Designing a minibinder against 5-hydroxyisourate hydrolase

This site on 5-hydroxyisourate hydrolase poses a problem of mixed chemistry. Leucines lie among serines and histidines on its strands, and the adjoining loops carry both positive and negative charge. A helical binder has to cover the nonpolar surface while making up for the water it strips from polar groups.

The target sequence is: MSASGRPQPMGRLTTHVLDSAHGCPGHGIKIELYRVEGQQLELIATTLTNHDGRCDQPVLQGEDFRPGVYQLVFNAGDYYRARGVQLPEPAFLDQVVLRFGIASADDHYHVPLLISPYSYSTYRGS

The starting design, a 93-residue minibinder, is: SYLEEIAEMLKDKDVLNSPENVDKIKKLFEKILAESEGMSPAYKEKAKKAISFVRMFQKKGPGDELLKQDLKDFLKPAVRFLDEEEIINKLNQ

Computed backbone of the complex, before any changes:
């Protein structure tokens, strides 16, 4: 039970960022998670990817993990600039924004992201 | 076709446990890309991302179960996407 008295959700949100342009994990990418409420975005988490391109903890878990619409924002432009890639200004994919729904508080939502300076791929993983 | 070969290989849930099978899948995607003249940018980009992902898995090694699962989850929809793009390309002839 959470401190609020509600059953604690068993689900979690995880991600994995892979730099498909260089064939390596996307290490050190700033990720922001927002909950979407009407026309407003509430920032609920900020994290960095580790050396494997994953987050050391789930991006969202515990009592905050509840059904709703969310947005993950991956700061891909800063990542590529830090690697010395020349990007236009503004960069074509400065931030990669993934809006998605969580329908079940008991499911694992895994959201892998493959990035390159001009393209990305995402899918729901296991 | 190359996509049919990959699809058939992916029916084996343990296919990514064999480095030889992983390398064959990569080489099949390399052939798909090499023969992609006239295909959409989306088709070419998906093939490139598949090749890159398989190479990352080869480099990391077969013991990374999380990366293996992420790759497995990527490959089946990737093949489906490429199949659909080939159909679309034929219809636009």
């Amino acid at each position: 039970m959470s401190a609020s008295g509600r059953p604690q959700p068993m689900g979690r949100l995880t991600t994995h960022v892979l730099d498909s342009a260089h064939g390596c994990p996307g290490h050190g990418i700033k990720i922001e998670l927002y909950r979407v409420e009407g026309q407003q975005l509430e920032l609920i988490a900020t994290t960095l990817t580790n050396h494997d391109g994953r987050c050391d903890q789930p991006v969202l878990q515990g009592e905050d993990f509840r059904p709703g619409v969310y947005q993950l924002v991956f700061n891909a432009g800063d990542y590529y600039r830090a690697r010395g890639v020349q990007l236009p200004e503004p960069a074509f994919l400065d931030q990669v924004v993934l809006r998605f729904g969580i329908a079940s508080a008991d499911d694992h939502y895994h959201v892998p992201l493959l990035i390159s300076p001009y393209s990305y791929s995402t899918y729901r993983g296991s | 076709s190359y996509l049919e070969e990959i699809a058939e290989m992916l029916k084996d849930k343990d296919v990514l446990n064999s480095p030889e099978n992983v390398d064959k899948i990569k080489k099949l995607f390399e052939k798909i890309l090499a023969e992609s003249e006239g295909m959409s940018p989306a088709y070419k980009e998906k093939a490139k991302k598949a090749i890159s992902f398989v190479r990352m898995f080869q480099k990391k090694g077969p013991g990374d179960e999380l990366l293996k699962q992420d790759l497995k989850d990527f490959l089946k929809p990737a093949v489906r996407f490429l199949d659909e793009e080939e159909i679309i390309n034929k219809l636009n002839q």

All structures and outcomes here come from computed predictions of the interface, not from measurements of binding.

The binder engages through its third and fourth helices. Helix 3 lies across the target's Leu18, Leu114 and nearby serines, while helix 4 reaches the target's His16, His110, Arg54 and C-terminal loop. Each variant is made from the best design so far, the incumbent, and compared with it.

The first variant mutates aspartate 70 to isoleucine and ranks far worse. From helix 4, the binder's Asp70 hydrogen-bonds to the target's His16 and His110, forms a salt bridge with Arg54, and makes a backbone hydrogen bond to Tyr123. The variant cannot be placed with confidence. Isoleucine probably leaves the histidines and arginine covered but without a polar partner.

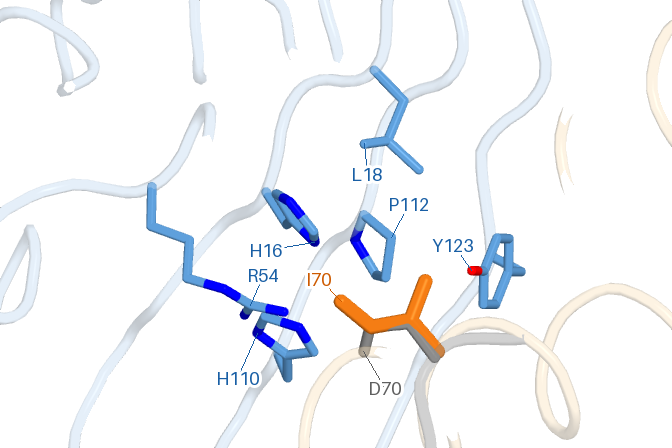
Aspartate 70 (gray) to isoleucine (orange), overlaid on the incumbent's pose, with target residues including His16, Arg54 and His110 in blue. Here and below, any dashes link polar atoms that lie close in one sampled model; a bond that most other predictions lack is treated as absent in the text.

Changing methionine 56 to lysine together with phenylalanine 74 to glutamate is predicted to impair binding severely. Met56, on helix 3, rests against the target's Leu18, Gly23 and Cys24, and Phe74, on helix 4, against its Leu114 and Tyr123. No reliable complex emerges. Both mutations bring charge onto largely nonpolar surface, and either could be responsible.

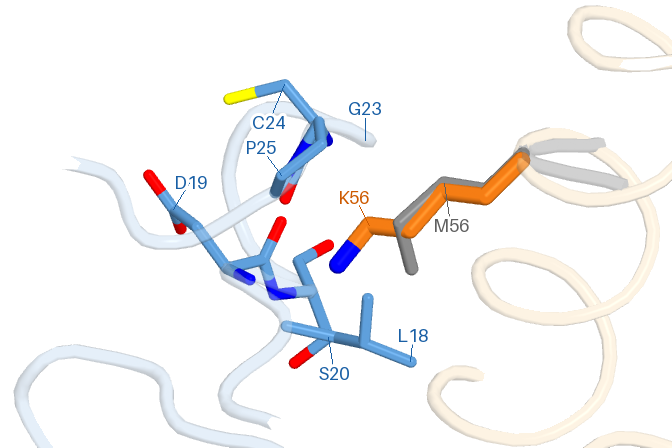
Methionine 56 to lysine, overlaid on the incumbent's pose near the target's Leu18, Gly23 and Cys24.

Mutating lysine 49 to histidine leaves predicted affinity about the same. Lys49, on helix 3, hydrogen-bonds to the target's Ser20 and Ser116 and lies along Leu114, Ser119, Tyr120 and Ser121. Histidine reaches the same residues, with hydrogen bonds now to Ser116 and Ser121. The exchange appears to be an even one, and the starting design stays.

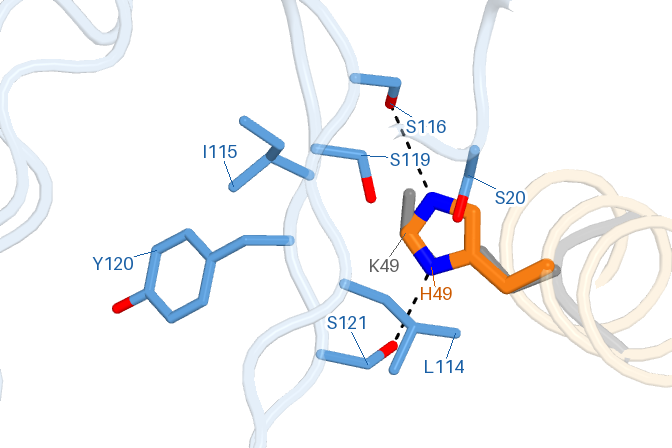
Lysine 49 to histidine, among the target's Ser20, Leu114, Ser116 and Ser121.

A variant taking phenylalanine 74 to tyrosine ranks about level with the incumbent and is not kept. The new ring still meets the target's Leu114 and Tyr123, while the binder's Lys49 loses its contact with target Ser121. The added hydroxyl finds no hydrogen bond across the interface and seems merely tolerated.

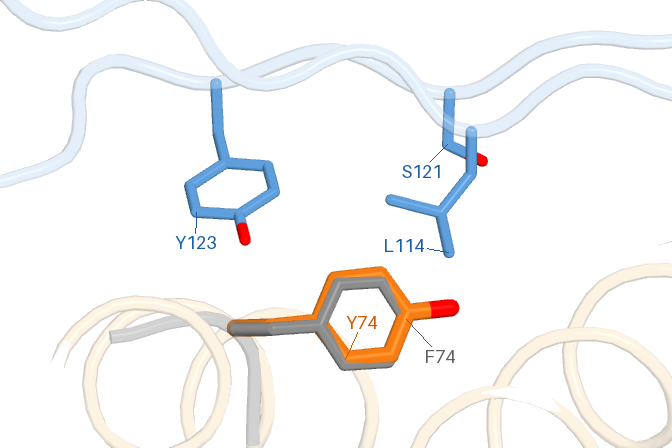
Phenylalanine 74 to tyrosine, beside the target's Leu114, Ser121 and Tyr123.

With aspartate 70 mutated to glycine, predicted binding is much weaker, and the binder's placement becomes uncertain. Glycine has no side chain to offer the target's His16, His110 and Arg54, and it may also loosen helix 4. Since it cannot crowd the site, the result suggests that bulk alone does not explain the isoleucine outcome.

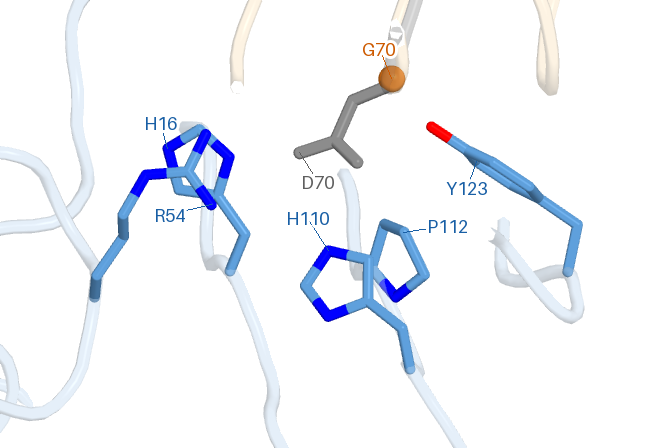
Aspartate 70 to glycine, overlaid on the incumbent's pose, facing the target's His16, Arg54 and His110.

The mutation of leucine 66 to arginine is predicted to destabilize the complex greatly. Leu66, on helix 4, leans against the target's Arg54, whereas the variant has no dependable binding mode. A likely cause is repulsion between the two arginines, perhaps with competition for the binder's Asp70.

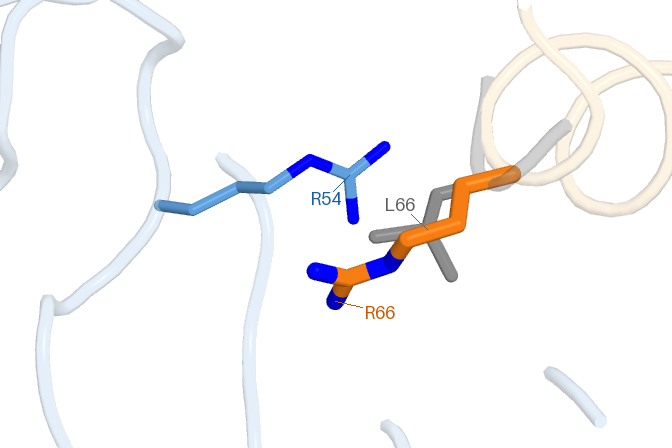
Leucine 66 to arginine, next to the target's Arg54.

Lysine 46 to threonine, paired with leucine 67 to serine, ranks far worse. Lys46, on helix 3, hydrogen-bonds to the target's Ser121, and Leu67, on helix 4, touches its Leu18. The variant's structure is too uncertain to read contacts from. Threonine may fall short of the serine, and serine may leave the leucine uncovered, but the two effects cannot be separated.

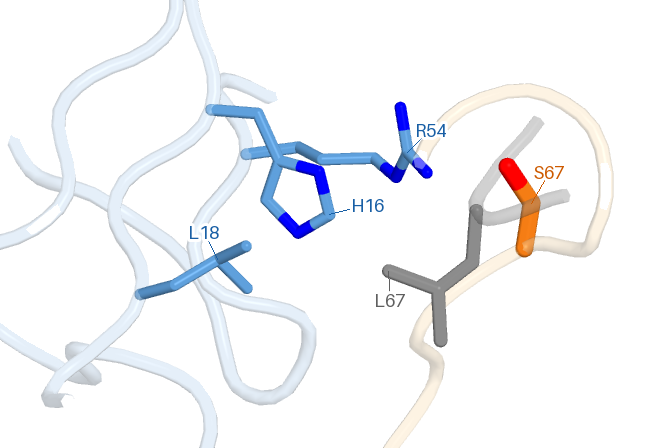
Leucine 67 to serine, near the target's His16, Leu18 and Arg54.

Predicted affinity decreases sharply on mutating aspartate 73 to tyrosine. Asp73, on helix 4, sits against the target's Tyr123 and Gly125 and hydrogen-bonds to both the backbone and side chain of Ser126. With tyrosine, no trustworthy pose is found. A large ring probably cannot reproduce the compact carboxylate's hold on the end of the target chain.

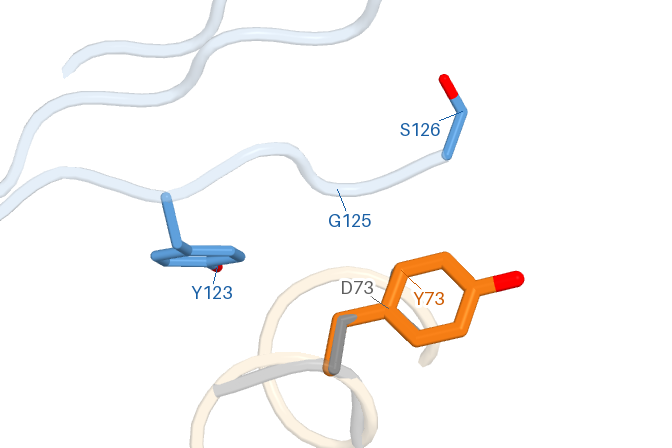
Aspartate 73 to tyrosine, by the target's Tyr123, Gly125 and Ser126.

Changing phenylalanine 53 to isoleucine makes predicted binding far weaker. Phe53, on helix 3, spans the target's Leu18 and Leu114, and the variant does not dock convincingly. Hydrophobicity alone seems insufficient here, as the shorter, branched side chain may be unable to bridge the two leucines.

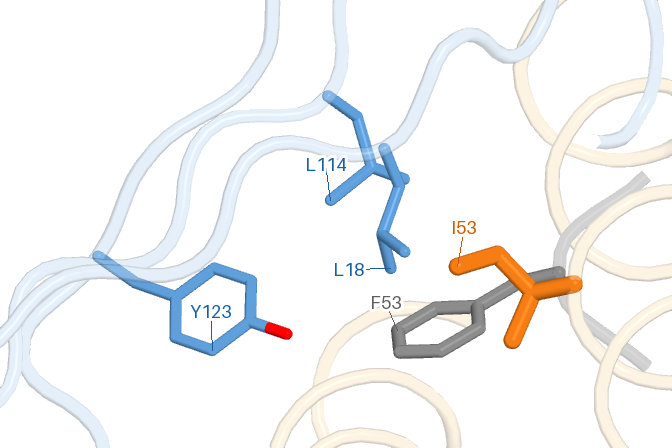
Phenylalanine 53 to isoleucine, with the target's Leu18, Leu114 and Tyr123.

Aspartate 70 to asparagine is predicted to impair binding heavily, leaving the complex poorly defined. Asparagine keeps nearly the same shape but gives up the charge that pairs with the target's Arg54, and it replaces an acceptor near His16 and His110 with a donor. Taken with isoleucine and glycine, this points to a need for the carboxylate itself.

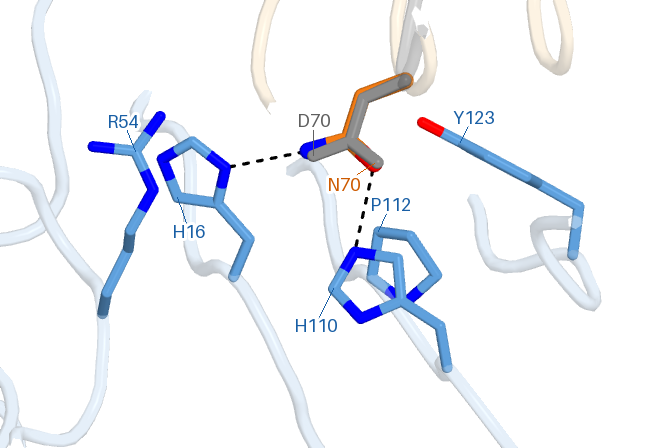
Aspartate 70 to asparagine, opposite the target's His16, Arg54 and His110.

Mutating lysine 49 to phenylalanine is predicted to improve binding, and this variant becomes the incumbent. The lysine's hydrogen bonds to the target's Ser20 and Ser116 disappear. The ring instead lies against Ser20, Leu114, Ser119, Tyr120 and Ser121 and newly reaches Ile115. Despite its serines, this patch seems to reward broad nonpolar coverage more than hydrogen bonding.

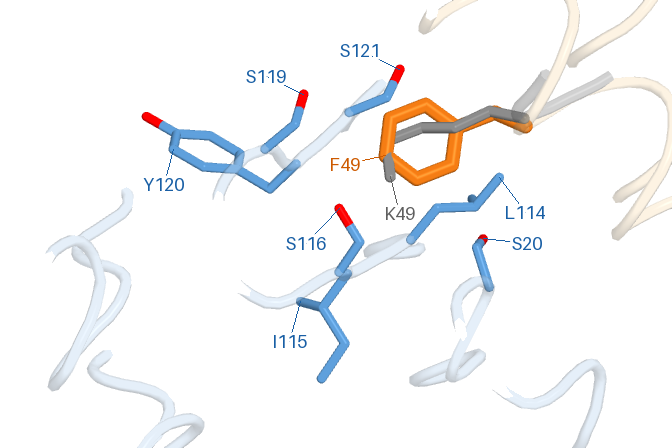
Lysine 49 to phenylalanine, amid the target's Ser20, Leu114, Ile115 and Tyr120.

On that background, methionine 56 to isoleucine increases predicted affinity and is carried forward with Phe49. Both side chains touch the target's Leu18, Gly23 and Cys24, so the contacts do not explain the gain. One possibility is that the less flexible isoleucine gives up less freedom on binding.

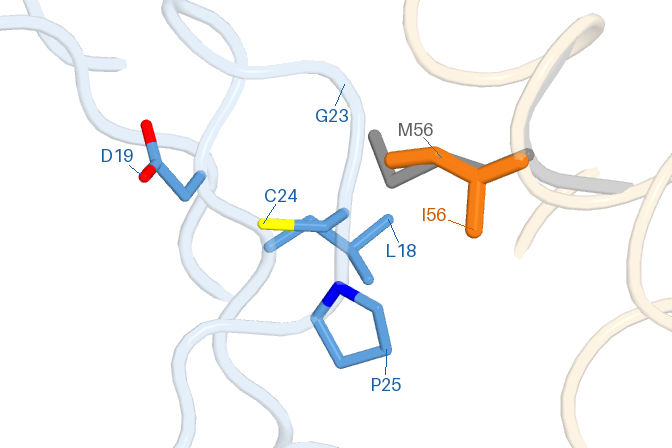
Methionine 56 to isoleucine, alongside the target's Leu18, Gly23 and Cys24.

Returning phenylalanine 49 to lysine, with Ile56 in place, ranks worse. Lysine recovers the hydrogen bond to the target's Ser116 but loses the ring's contacts with Ser20 and Ile115. This supports the earlier inference that coverage is worth more here, and Phe49 stays.

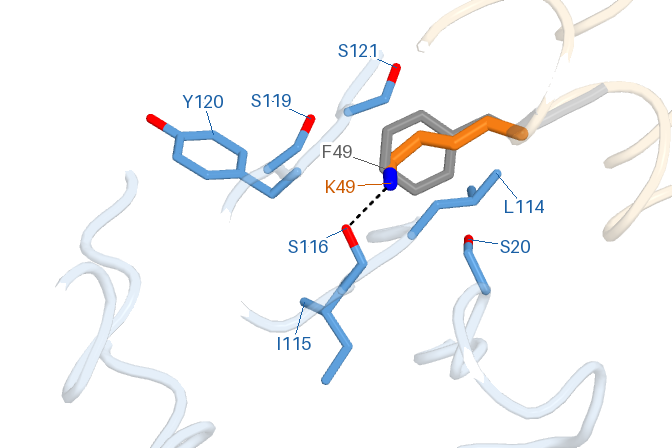
Phenylalanine 49 to lysine, near the target's Ser20, Ile115 and Ser116.

Phenylalanine 53 to alanine is predicted to destabilize the complex substantially. Where the ring covers the target's Leu18 and Leu114, alanine only grazes Leu114. The binder's Leu67 picks up a contact with target Leu18 that the incumbent lacks, apparently too little to compensate. As with isoleucine, the smaller side chain probably leaves a gap.

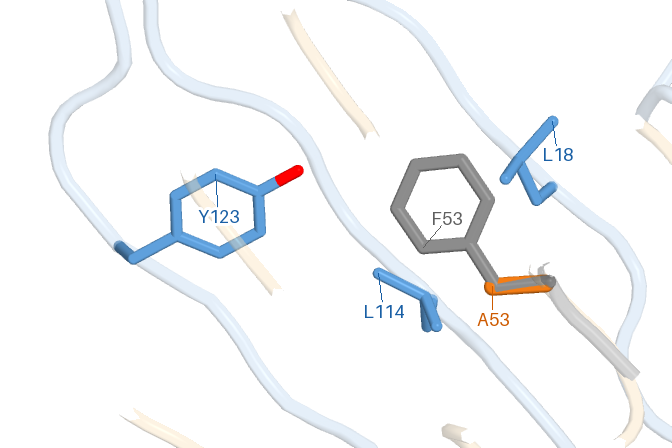
Phenylalanine 53 to alanine, facing the target's Leu18, Leu114 and Tyr123.

Combining lysine 46 to glutamate with proline 77 to histidine gives stronger predicted binding, and both mutations join the incumbent. Glu46 keeps the hydrogen bond to the target's Ser121 despite the reversed charge. On helix 4, Pro77 has no consistent contact, whereas His77 settles against the target's Tyr123. Meanwhile, the binder's Gln69 leaves target Ser126. The new contact, or a more regular helix without proline, could help, but neither mutation is tested alone.

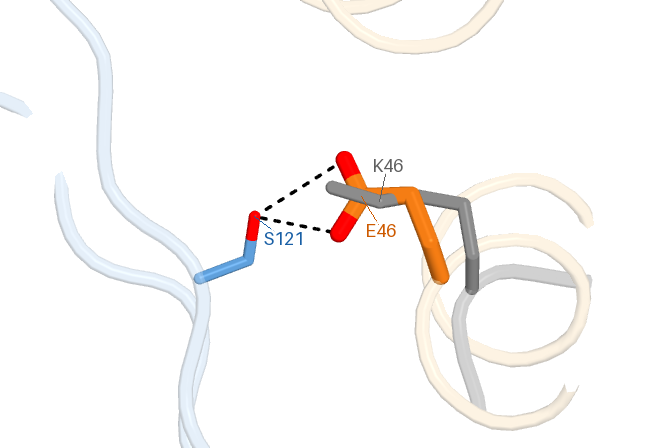
Lysine 46 to glutamate, beside the target's Ser121.

When phenylalanine 49 is mutated to methionine, predicted affinity decreases steeply and the incumbent stands. Methionine retains the target's Leu114, Ser119, Tyr120 and Ser121 as neighbours but misses Ser20 and Ile115. The binder's Lys59 also loses a hydrogen bond to the backbone of target Gly23, while its Gln69 regains target Ser126. Methionine may suffer from offering neither phenylalanine's breadth nor the hydrogen bonds of lysine or histidine.

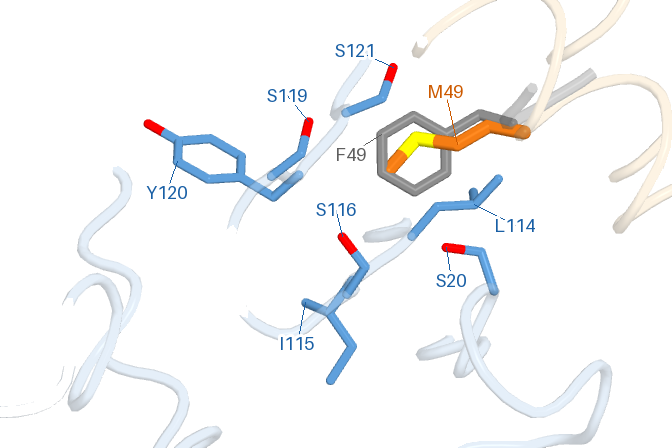
Phenylalanine 49 to methionine, among the target's Ser20, Leu114, Ile115 and Tyr120.

The best design overall carries lysine 46 to glutamate, lysine 49 to phenylalanine, methionine 56 to isoleucine and proline 77 to histidine. It ranks far better than the start, and its interface is predicted with confidence.

Its sequence is: SYLEEIAEMLKDKDVLNSPENVDKIKKLFEKILAESEGMSPAYKEEAKFAISFVRIFQKKGPGDELLKQDLKDFLKHAVRFLDEEEIINKLNQ

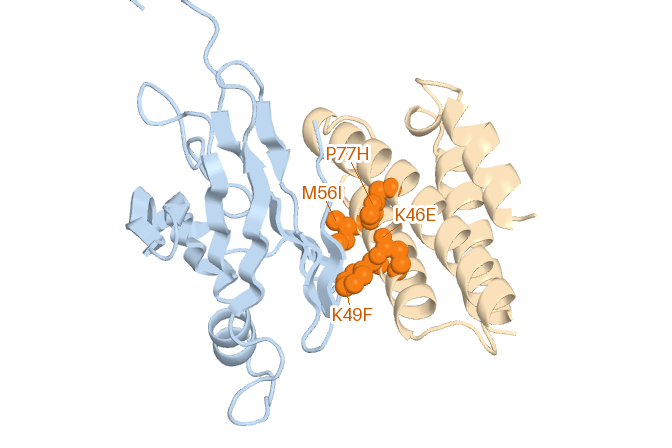
The final complex, with the target pale blue, the binder pale orange and side chains that differ from the start as orange spheres.

The predictions favor a binder that pairs a nonpolar ridge with precisely placed carboxylates. On helix 3, that means phenylalanine at 49 over the target's Leu114 and Ile115, phenylalanine at 53 bridging its Leu18 and Leu114, and isoleucine at 56 against its Leu18, Gly23 and Cys24. On helix 4, they favor aspartate at 70 for the target's His16, His110 and Arg54, aspartate at 73 for its Ser126, and leucine at 66 beside its Arg54. Either phenylalanine or tyrosine serves at binder position 74, and the binder's Glu46 and His77 are supported only as a pair.

They disfavor a neutral residue at binder position 70, a smaller side chain at 53, arginine at 66, tyrosine at 73, and lysine or methionine in place of the ring at 49. Charging positions 56 and 74 together, or shortening 46 and 67 together to small polar residues, also ranks poorly, though each mutation's share remains unknown.